Client: The target is Peptidase inhibitor I78 family protein.
Target sequence: MTNKEILLALQHLIGTRYVPTVKAYITELTGRTRVVGPLDASDRMLDPNRIRIAADDADLITAFSFA
Starting antibody, heavy-chain then light-chain: VH: EVKLEESGGGLVQAGGSMKLSCVASGFKFYRRYMNWVRQSPEKGLEWVAEILPPSSGSATHYAESVKGRFSISRDDSRSTVYLQMNNLRAEDTGIYYCTRESNDSPFALEYWGQGTSVTVSS VL: DIVLTQSPASLAVSPGQRATISCRPSESLDEGYDELMNWFQQKPGQPPKLLIYALSTLASGVPARFTGSGSGTDFSLNIHPMEEDDIAMYFCQQVGENTMTFGGGTKLEIK

Structure prediction before any mutation:
Amino acid sequence: MTNKEILLALQHLIGTRYVPTVKAYITELTGRTRVVGPLDASDRMLDPNRIRIAADDADLITAFSFA
Amino acid sequence: EVKLEESGGGLVQAGGSMKLSCVASGFKFYRRYMNWVRQSPEKGLEWVAEILPPSSGSATHYAESVKGRFSISRDDSRSTVYLQMNNLRAEDTGIYYCTRESNDSPFALEYWGQGTSVTVSS
Amino acid sequence: DIVLTQSPASLAVSPGQRATISCRPSESLDEGYDELMNWFQQKPGQPPKLLIYALSTLASGVPARFTGSGSGTDFSLNIHPMEEDDIAMYFCQQVGENTMTFGGGTKLEIK
Repeated sequence: MTNKEILLALQHLIGTRYVPTVKAYITELTGRTRVVGPLDASDRMLDPNRIRIAADDADLITAFSFA
Repeated sequence: EVKLEESGGGLVQAGGSMKLSCVASGFKFYRRYMNWVRQSPEKGLEWVAEILPPSSGSATHYAESVKGRFSISRDDSRSTVYLQMNNLRAEDTGIYYCTRESNDSPFALEYWGQGTSVTVSS
Repeated sequence: DIVLTQSPASLAVSPGQRATISCRPSESLDEGYDELMNWFQQKPGQPPKLLIYALSTLASGVPARFTGSGSGTDFSLNIHPMEEDDIAMYFCQQVGENTMTFGGGTKLEIK
């Protein structure tokens, strides 16, 4: 799947509550093995194949990005 | 409401030191990337430093122009980010802003304080 | 580090017309790095305000008359229709690995 196709496939998660098991669901849906949750340890490296999950302070998913 | 309030600026002699503070409120500070950005008439906007959340080891990165002279740190119990500036030069003069990432991306500086003024005299 | 060159340095546009501001990185931003171009608006006496991030995504509360686009070494901010409230300085910003770089700014005025 391209990054654009992944964004479309993940749209139904926007506004839902983030829990750590969401990462495994995203991997199953997209085939991407590098998925970073909003509270996970991460680095500042630019990786176009890594999915970043953004969430607000209420743990509601707000966006996905690739880096 | 997200609020960022910088303090600690003022006049300092070249070669001197100064420590800036930025007190944050209205969000879970320990979850967020924090940055310092400065602005001067001659150089415009310049990113200075970032510090990552404790979950990422509070890792730090610096602009080349300040490496070895400036140190960013955070105290998550006080919701405060600091900028220690040493061996100050005239070109460090400017308004220093504390900024926070967007909820949507650590690569988007959405929230800004009003800034604190630093003047380095020779 | 990447240098961002903005043009023009100053631009005057009549209300209702299109304003176009260019941002040119010193190196090509390809393969997902194009998605790390941001745009800021700054009015006198205020901090910068995020307008656009991730190349073309509008920040919260930013009207649809602002659009960001580009790739490689050629990026632009378009404002259409131009309104008097849009008088400000505009800055592009590129995010790289462990660094961020701002353009030199473009002053936008009413013609």
Every structure and every binding effect discussed here is computed, by modelling each interface and scoring the model; none is measured.
Numbering runs sequentially along each chain. The first step combines heavy-chain Tyr33Ile in CDR-H1 with light-chain Gly96Asp and Asn98Tyr in CDR-L3. How does it fare?

Consultant: Predicted affinity is about unchanged, so the starting design remains the incumbent. Heavy-chain Tyr33 rests against the target's Arg44, and Ile33 loses that contact. Light-chain Tyr98 gains one with the same arginine, where Asn98 only grazes it. Asp96, like Gly96, just brushes Leu46. One aromatic contact with Arg44 may simply replace another.

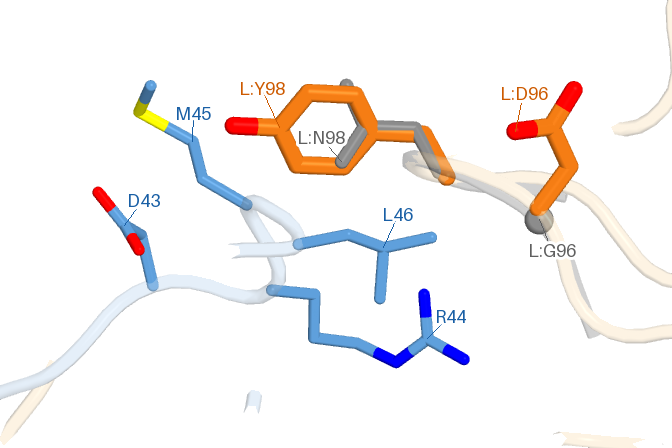
Light-chain Asn98Tyr and Gly96Asp beside target residues Asp43, Arg44, Met45 and Leu46, with old side chains gray, new ones orange and the target blue. Each close-up shows one of several predicted models, with close polar atoms joined by dashes; a bond that most other predictions lack is treated as absent in the text.

Client: Next, heavy-chain Phe107Gly in CDR-H3, with light-chain Tyr33Phe and Leu36Phe in CDR-L1?

Consultant: This variant is predicted to bind more weakly, and the incumbent stays. Heavy-chain Phe107 covers the target's Arg44, Leu46, Arg52 and Ala67; Gly107 keeps only a faint touch on Arg44. The light-chain changes add contacts: Phe33 reaches Pro48 as well as Leu46, and Phe36 reaches Phe66 and Ala67 as well as Leu46. Glycine has no side chain to cover the nonpolar patch, which may outweigh those gains here.

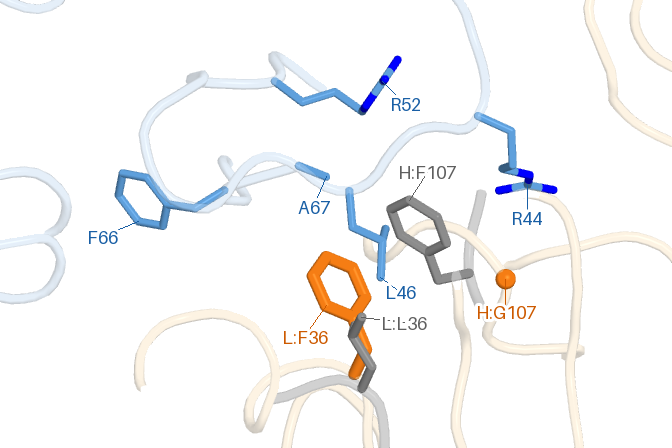
Heavy-chain Phe107Gly and light-chain Leu36Phe near target residues Arg44, Leu46, Arg52, Phe66 and Ala67.

Client: What about three heavy-chain substitutions, Tyr33Leu in CDR-H1 with Ser55Glu and Ser56Trp in CDR-H2?

Consultant: The combination is computed to be strongly unfavorable, and nothing carries forward. In the incumbent, the side chains of Ser55 and Ser56 hydrogen-bond to the target's backbone at Leu39 and Ser42. The model of the variant settles on no reliable placement, so its contacts can't be compared or the loss assigned to one residue. Bulky Trp56 may be hard to fit where a small serine sits.

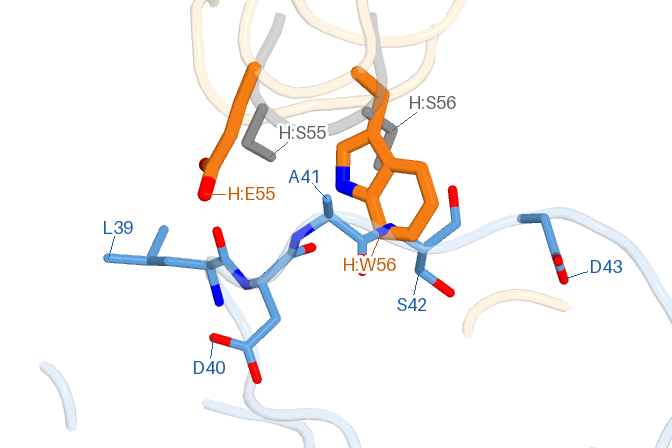
Heavy-chain Ser56Trp and Ser55Glu, laid onto the earlier design's pose, near target residues Leu39, Asp40, Ala41, Ser42 and Asp43.

Client: And heavy-chain Lys28Arg and Tyr33Leu in CDR-H1, together with Glu50Ser in CDR-H2?

Consultant: It is expected to be a much weaker binder, so the incumbent holds. Lys28 bonds to the target's Asp57, and Glu50 forms a salt bridge with Arg44. Again the variant has no trustworthy modelled placement, which leaves its new contacts unknown. Ser50 does remove the negative charge facing Arg44, a plausible part of the loss, while Arg28 at least keeps Lys28's positive charge.

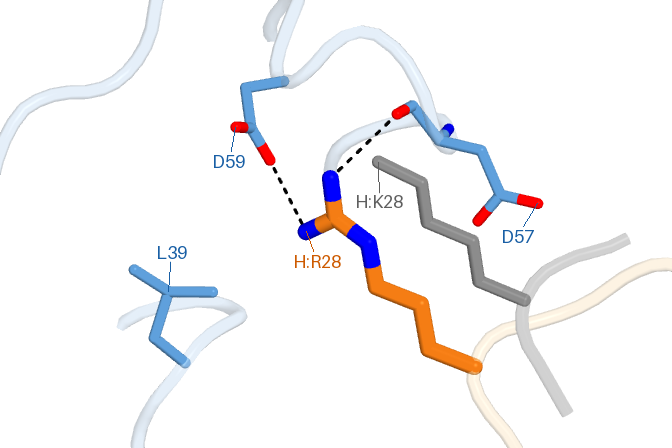
Heavy-chain Lys28Arg near target residues Leu39, Asp57 and Asp59.

Client: Now heavy-chain Tyr33Trp and Phe107Glu, with light-chain Glu31Tyr in CDR-L1?

Consultant: There is no clear predicted change, and the incumbent is kept. Trp33 touches the target's Asp43 as well as Arg44. Light-chain Tyr31 gains Leu46, where Glu31 only skims Pro48. Against that, Glu107 retains just traces of Phe107's contacts, at Arg44 and Ala67. The aromatic gains may offset the lost nonpolar cover.

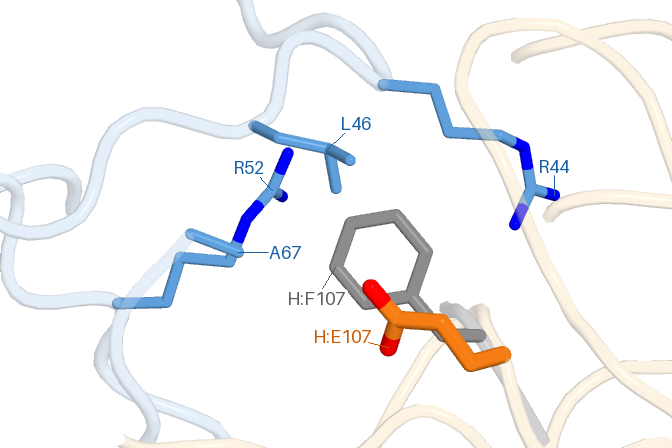
Heavy-chain Phe107Glu near target residues Arg44, Leu46, Arg52 and Ala67.

Client: How about heavy-chain Glu50Phe, with light-chain Val95Met and Asn98Gln in CDR-L3?

Consultant: Predicted affinity is far lower, and the incumbent stands. Phe50 still lies against the target's Arg44 but loses Glu50's salt bridge. Met95 and Gln98 add no firm contact. Tyr33 gains a hydrogen bond to Arg44, yet the total still falls. The likeliest reason is charge: phenylalanine can't pair with an arginine as glutamate does.

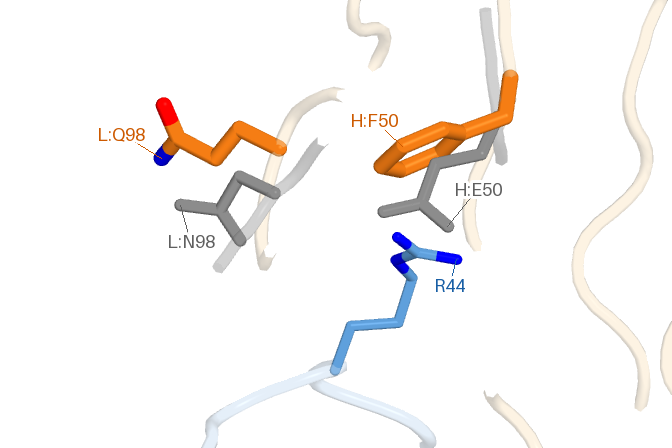
Heavy-chain Glu50Phe and light-chain Asn98Gln near the target's Arg44.

Client: Then heavy-chain Ser56Thr in CDR-H2, with Asn103Phe and Asp104Gly in CDR-H3?

Consultant: That set is computed to be unfavorable, so none of it is kept. Thr56 touches the target's Ala41 but gives up Ser56's hydrogen bond to the backbone of Ser42. Phe103 gains ground, contacting Asp56 and Asp57 and adding a backbone hydrogen bond to Thr62. Gly104 loses Asp104's hydrogen bond to Thr62 and its firm contact with Ala63. Having no side chain at 104 is a probable contributor, though the three changes aren't separated.

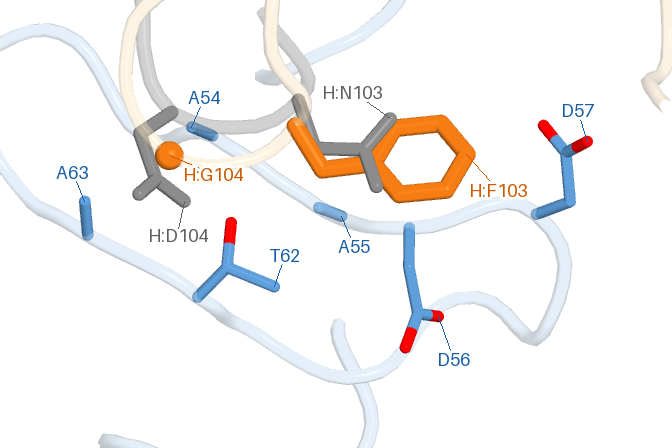
Heavy-chain Asn103Phe and Asp104Gly near target residues Ala54, Ala55, Asp56, Asp57, Thr62 and Ala63.

Client: What do heavy-chain Pro106Trp and Phe107Gln do alongside light-chain Glu97Tyr?

Consultant: They are predicted to bind much more weakly as a group, leaving the incumbent in place. Trp106 does contact the target's Arg44 and Arg52. Gln107, however, keeps only Arg44 from Phe107's set, and light-chain Tyr97 loses Glu97's contact with Met45 and its hydrogen bond to the backbone of Leu46. Those losses may outweigh what Trp106 adds.

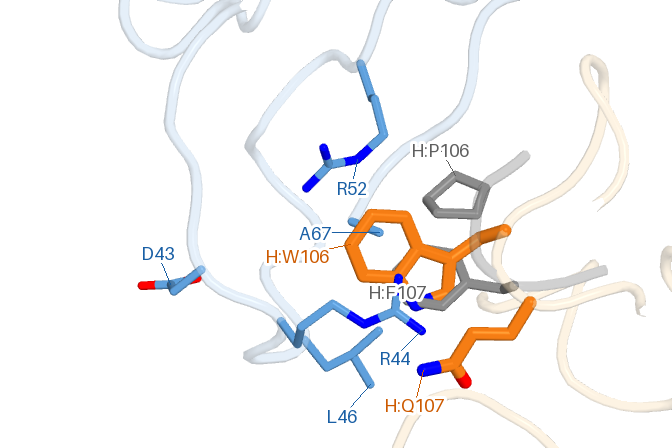
Heavy-chain Phe107Gln and Pro106Trp near target residues Asp43, Arg44, Leu46, Arg52 and Ala67.

Client: Next come heavy-chain Pro53Ile in CDR-H2 and Asp104Tyr in CDR-H3, with light-chain Tyr33Phe.

Consultant: Here the predicted affinity is far higher, and all three substitutions enter the incumbent. Ile53 finds the target's Leu39, which Pro53 misses. Tyr104 spreads over Thr62 and Ala63, giving up Asp104's hydrogen bond. Light-chain Phe33 holds Leu46 and adds Pro48. Heavy-chain Arg31 also gains a salt bridge with Asp57. Added nonpolar and aromatic contact is a reasonable explanation, but no single change can claim the gain.

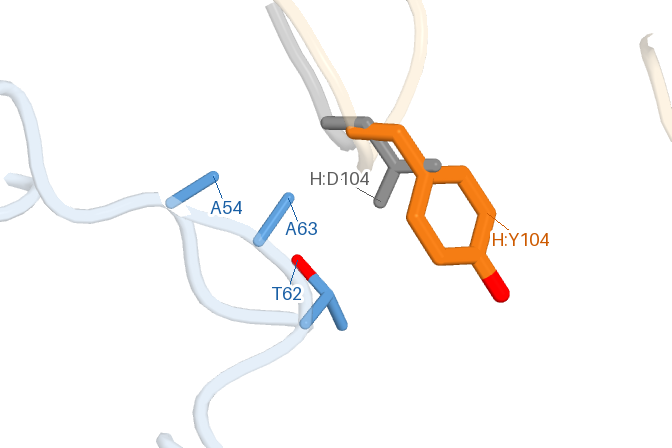
Heavy-chain Asp104Tyr near target residues Ala54, Thr62 and Ala63.

Client: On that new incumbent, what follows from heavy-chain Tyr33Glu and Asn103Val, with light-chain Leu36Phe?

Consultant: The trio is computed to be favorable and joins the incumbent. Val103 keeps the backbone hydrogen bond to the target's Thr62 and adds side-chain contact there. Light-chain Phe36 moves from Leu46 to Ala67. Glu33 only grazes Arg44, much as Tyr33 does by now. Valine's small nonpolar side chain may suit Thr62, but the shares of the three are unresolved.

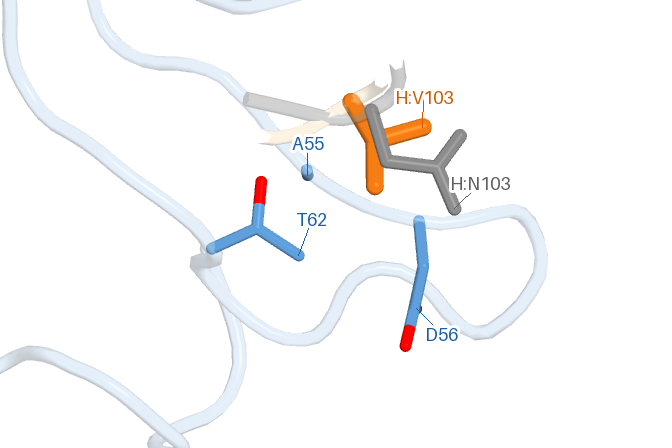
Heavy-chain Asn103Val near target residues Ala55, Asp56 and Thr62.

Client: Does heavy-chain Tyr30Trp in CDR-H1, with Phe107Gly and light-chain Asp30Ser, change anything?

Consultant: Not noticeably: predicted binding is about level, and the incumbent is retained. Trp30 gains firm contact with the target's Leu39. Gly107 gives up a contact with Arg44, but in this incumbent that is all Phe107 has, so there is less to lose than at the start. Light-chain residue 30 lies away from the target either way.

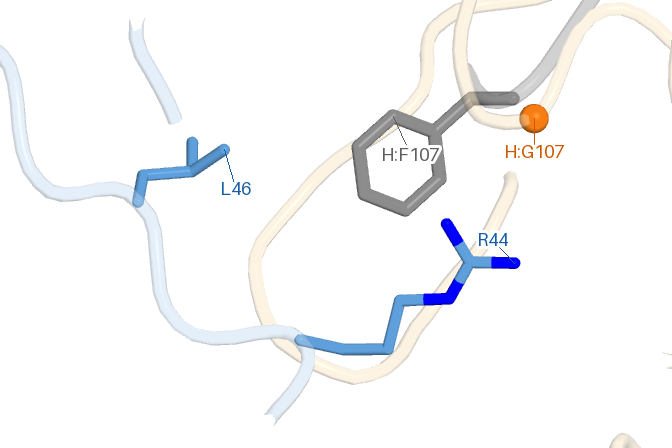
Heavy-chain Phe107Gly near target residues Arg44 and Leu46.

Client: Consider heavy-chain Arg32Leu in CDR-H1 and Glu50Tyr in CDR-H2, with light-chain Asn98Gln.

Consultant: This is expected to be a weaker binder, and the incumbent is unchanged. Leu32 loses both Arg32's salt bridge with the target's Asp57 and its hydrogen bond to the backbone of Ala55. Tyr50 touches Arg44 without Glu50's salt bridge. Gln98 gains contacts with Arg44 and Met45, and Glu33 now pairs with Arg44. Removing charged partners at 32 and 50 probably costs more than these additions return.

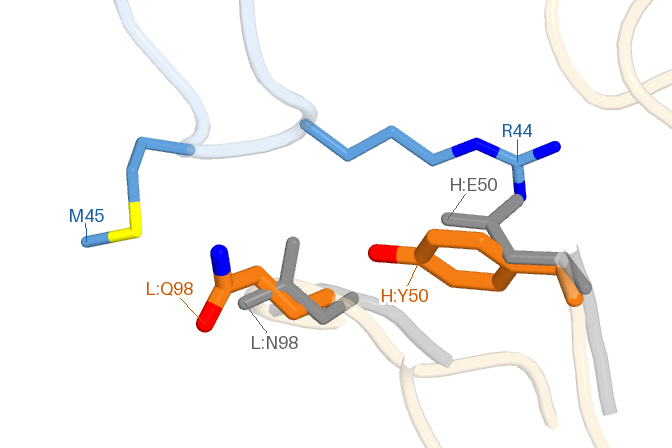
Light-chain Asn98Gln and heavy-chain Glu50Tyr near target residues Arg44 and Met45.

Client: And heavy-chain Phe27Trp and Val at 107, that is Phe107Val, with light-chain Asn98Ile?

Consultant: Predicted affinity drops, so the incumbent remains. Trp27 grazes the target's Asp57 just as Phe27 does. Val107 retains only a light touch on Arg44, and Ile98 loses its brush with Met45. Elsewhere, heavy-chain Glu101 loses its salt bridge with Arg44, perhaps the most costly change, though the contacts don't show which substitution causes it.

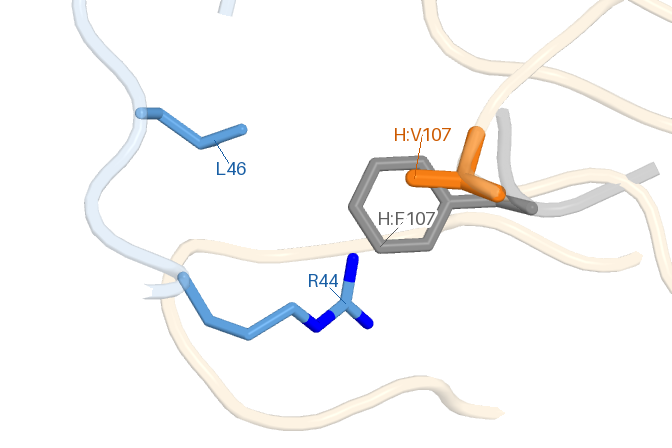
Heavy-chain Phe107Val near target residues Arg44 and Leu46.

Client: What if heavy-chain Pro106Tyr and Phe107Gly are paired with light-chain Glu97Asp?

Consultant: This version is predicted to bind more tightly, and all three changes are carried forward. Tyr106 reaches the target's Arg44, Arg52 and Ala67, whereas Pro106 meets only Ser65. Gly107 loses Phe107's contact with Arg44. Light-chain Asp97 firmly contacts Met45 and hydrogen-bonds to the backbone of Leu46. Tyr106 may take over the aromatic role near Arg44, making glycine next door affordable.

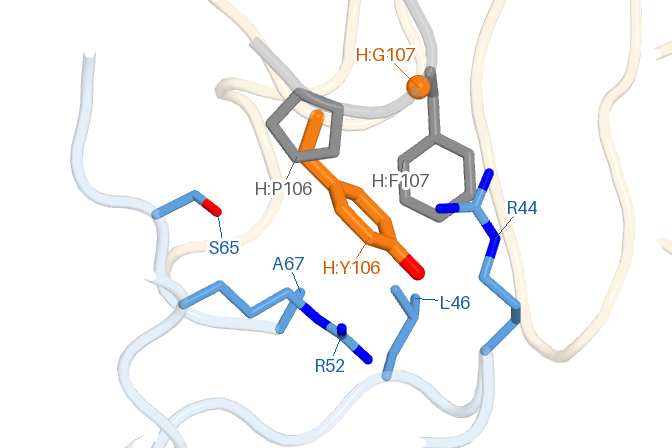
Heavy-chain Pro106Tyr and Phe107Gly near target residues Arg44, Leu46, Arg52, Ser65 and Ala67.

Client: Now three heavy-chain substitutions on that incumbent: Glu50Asp, Ser56Arg and Tyr106Lys?

Consultant: They are computed to be unfavorable together, and the incumbent stays as it is. Asp50 keeps the salt bridge with the target's Arg44. Arg56 makes many new contacts, including hydrogen bonds to the backbone of Gly37, Pro38 and Asp40, but sits near Arg52. Lys106 keeps Ala67 and loses both arginines. Placing more positive charge near Arg44 and Arg52 is a likely drawback.

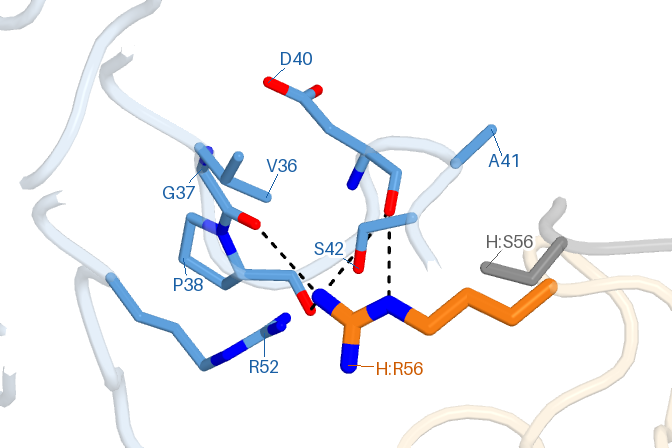
Heavy-chain Ser56Arg near target residues Val36, Gly37, Pro38, Asp40, Ala41, Ser42 and Arg52.

Client: Which design finishes best overall?

Consultant: The one carrying heavy-chain Tyr33Glu, Pro53Ile, Asn103Val, Asp104Tyr, Pro106Tyr and Phe107Gly, and light-chain Tyr33Phe, Leu36Phe and Glu97Asp. It is predicted to bind far more tightly than the starting design.
Final design, heavy-chain then light-chain: VH: EVKLEESGGGLVQAGGSMKLSCVASGFKFYRREMNWVRQSPEKGLEWVAEILIPSSGSATHYAESVKGRFSISRDDSRSTVYLQMNNLRAEDTGIYYCTRESVYSYGALEYWGQGTSVTVSS VL: DIVLTQSPASLAVSPGQRATISCRPSESLDEGFDEFMNWFQQKPGQPPKLLIYALSTLASGVPARFTGSGSGTDFSLNIHPMEEDDIAMYFCQQVGDNTMTFGGGTKLEIK

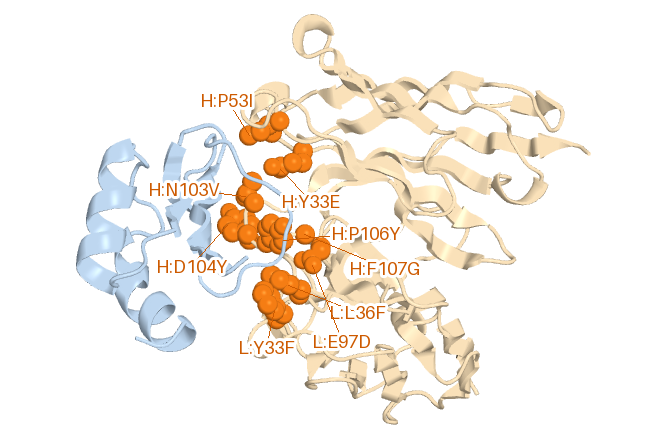
The whole final complex, target pale blue and binder pale orange, with side chains that differ from the start shown as orange spheres.

Client: So what does this target want from a binder?

Consultant: The predictions favor matching its charges first. The target's Arg44 wants acidic partners, supplied by heavy-chain Glu50 and Glu101. Every replacement tried at 50 sits in a weaker combination, even Asp, which keeps the salt bridge. The target's Asp57 and Asp59 want basic side chains, supplied by heavy-chain Lys28, Arg31 and Arg32.

Between those charges, nonpolar and aromatic side chains are favored: heavy-chain Ile53 on Leu39, Val103 and Tyr104 at Thr62, and light-chain Phe33 and Phe36 around Leu46, Pro48 and Ala67. Both phenylalanines also appear in one weaker combination, so their benefit depends on context. Heavy-chain Tyr106 suits the Arg44, Arg52 and Ala67 patch; Trp and Lys there accompany losses. Gly107 seems acceptable once neighboring contacts compensate.

Small serines at heavy-chain 55 and 56, and an acid at light-chain 97, are worth keeping for their hydrogen bonds to the target's backbone. Best avoided are added positive charge near Arg44 and Arg52, bulk at heavy-chain 56, and uncharged replacements at 32 or 50. Because substitutions were tested in groups, these are preferences to test singly, not settled rules.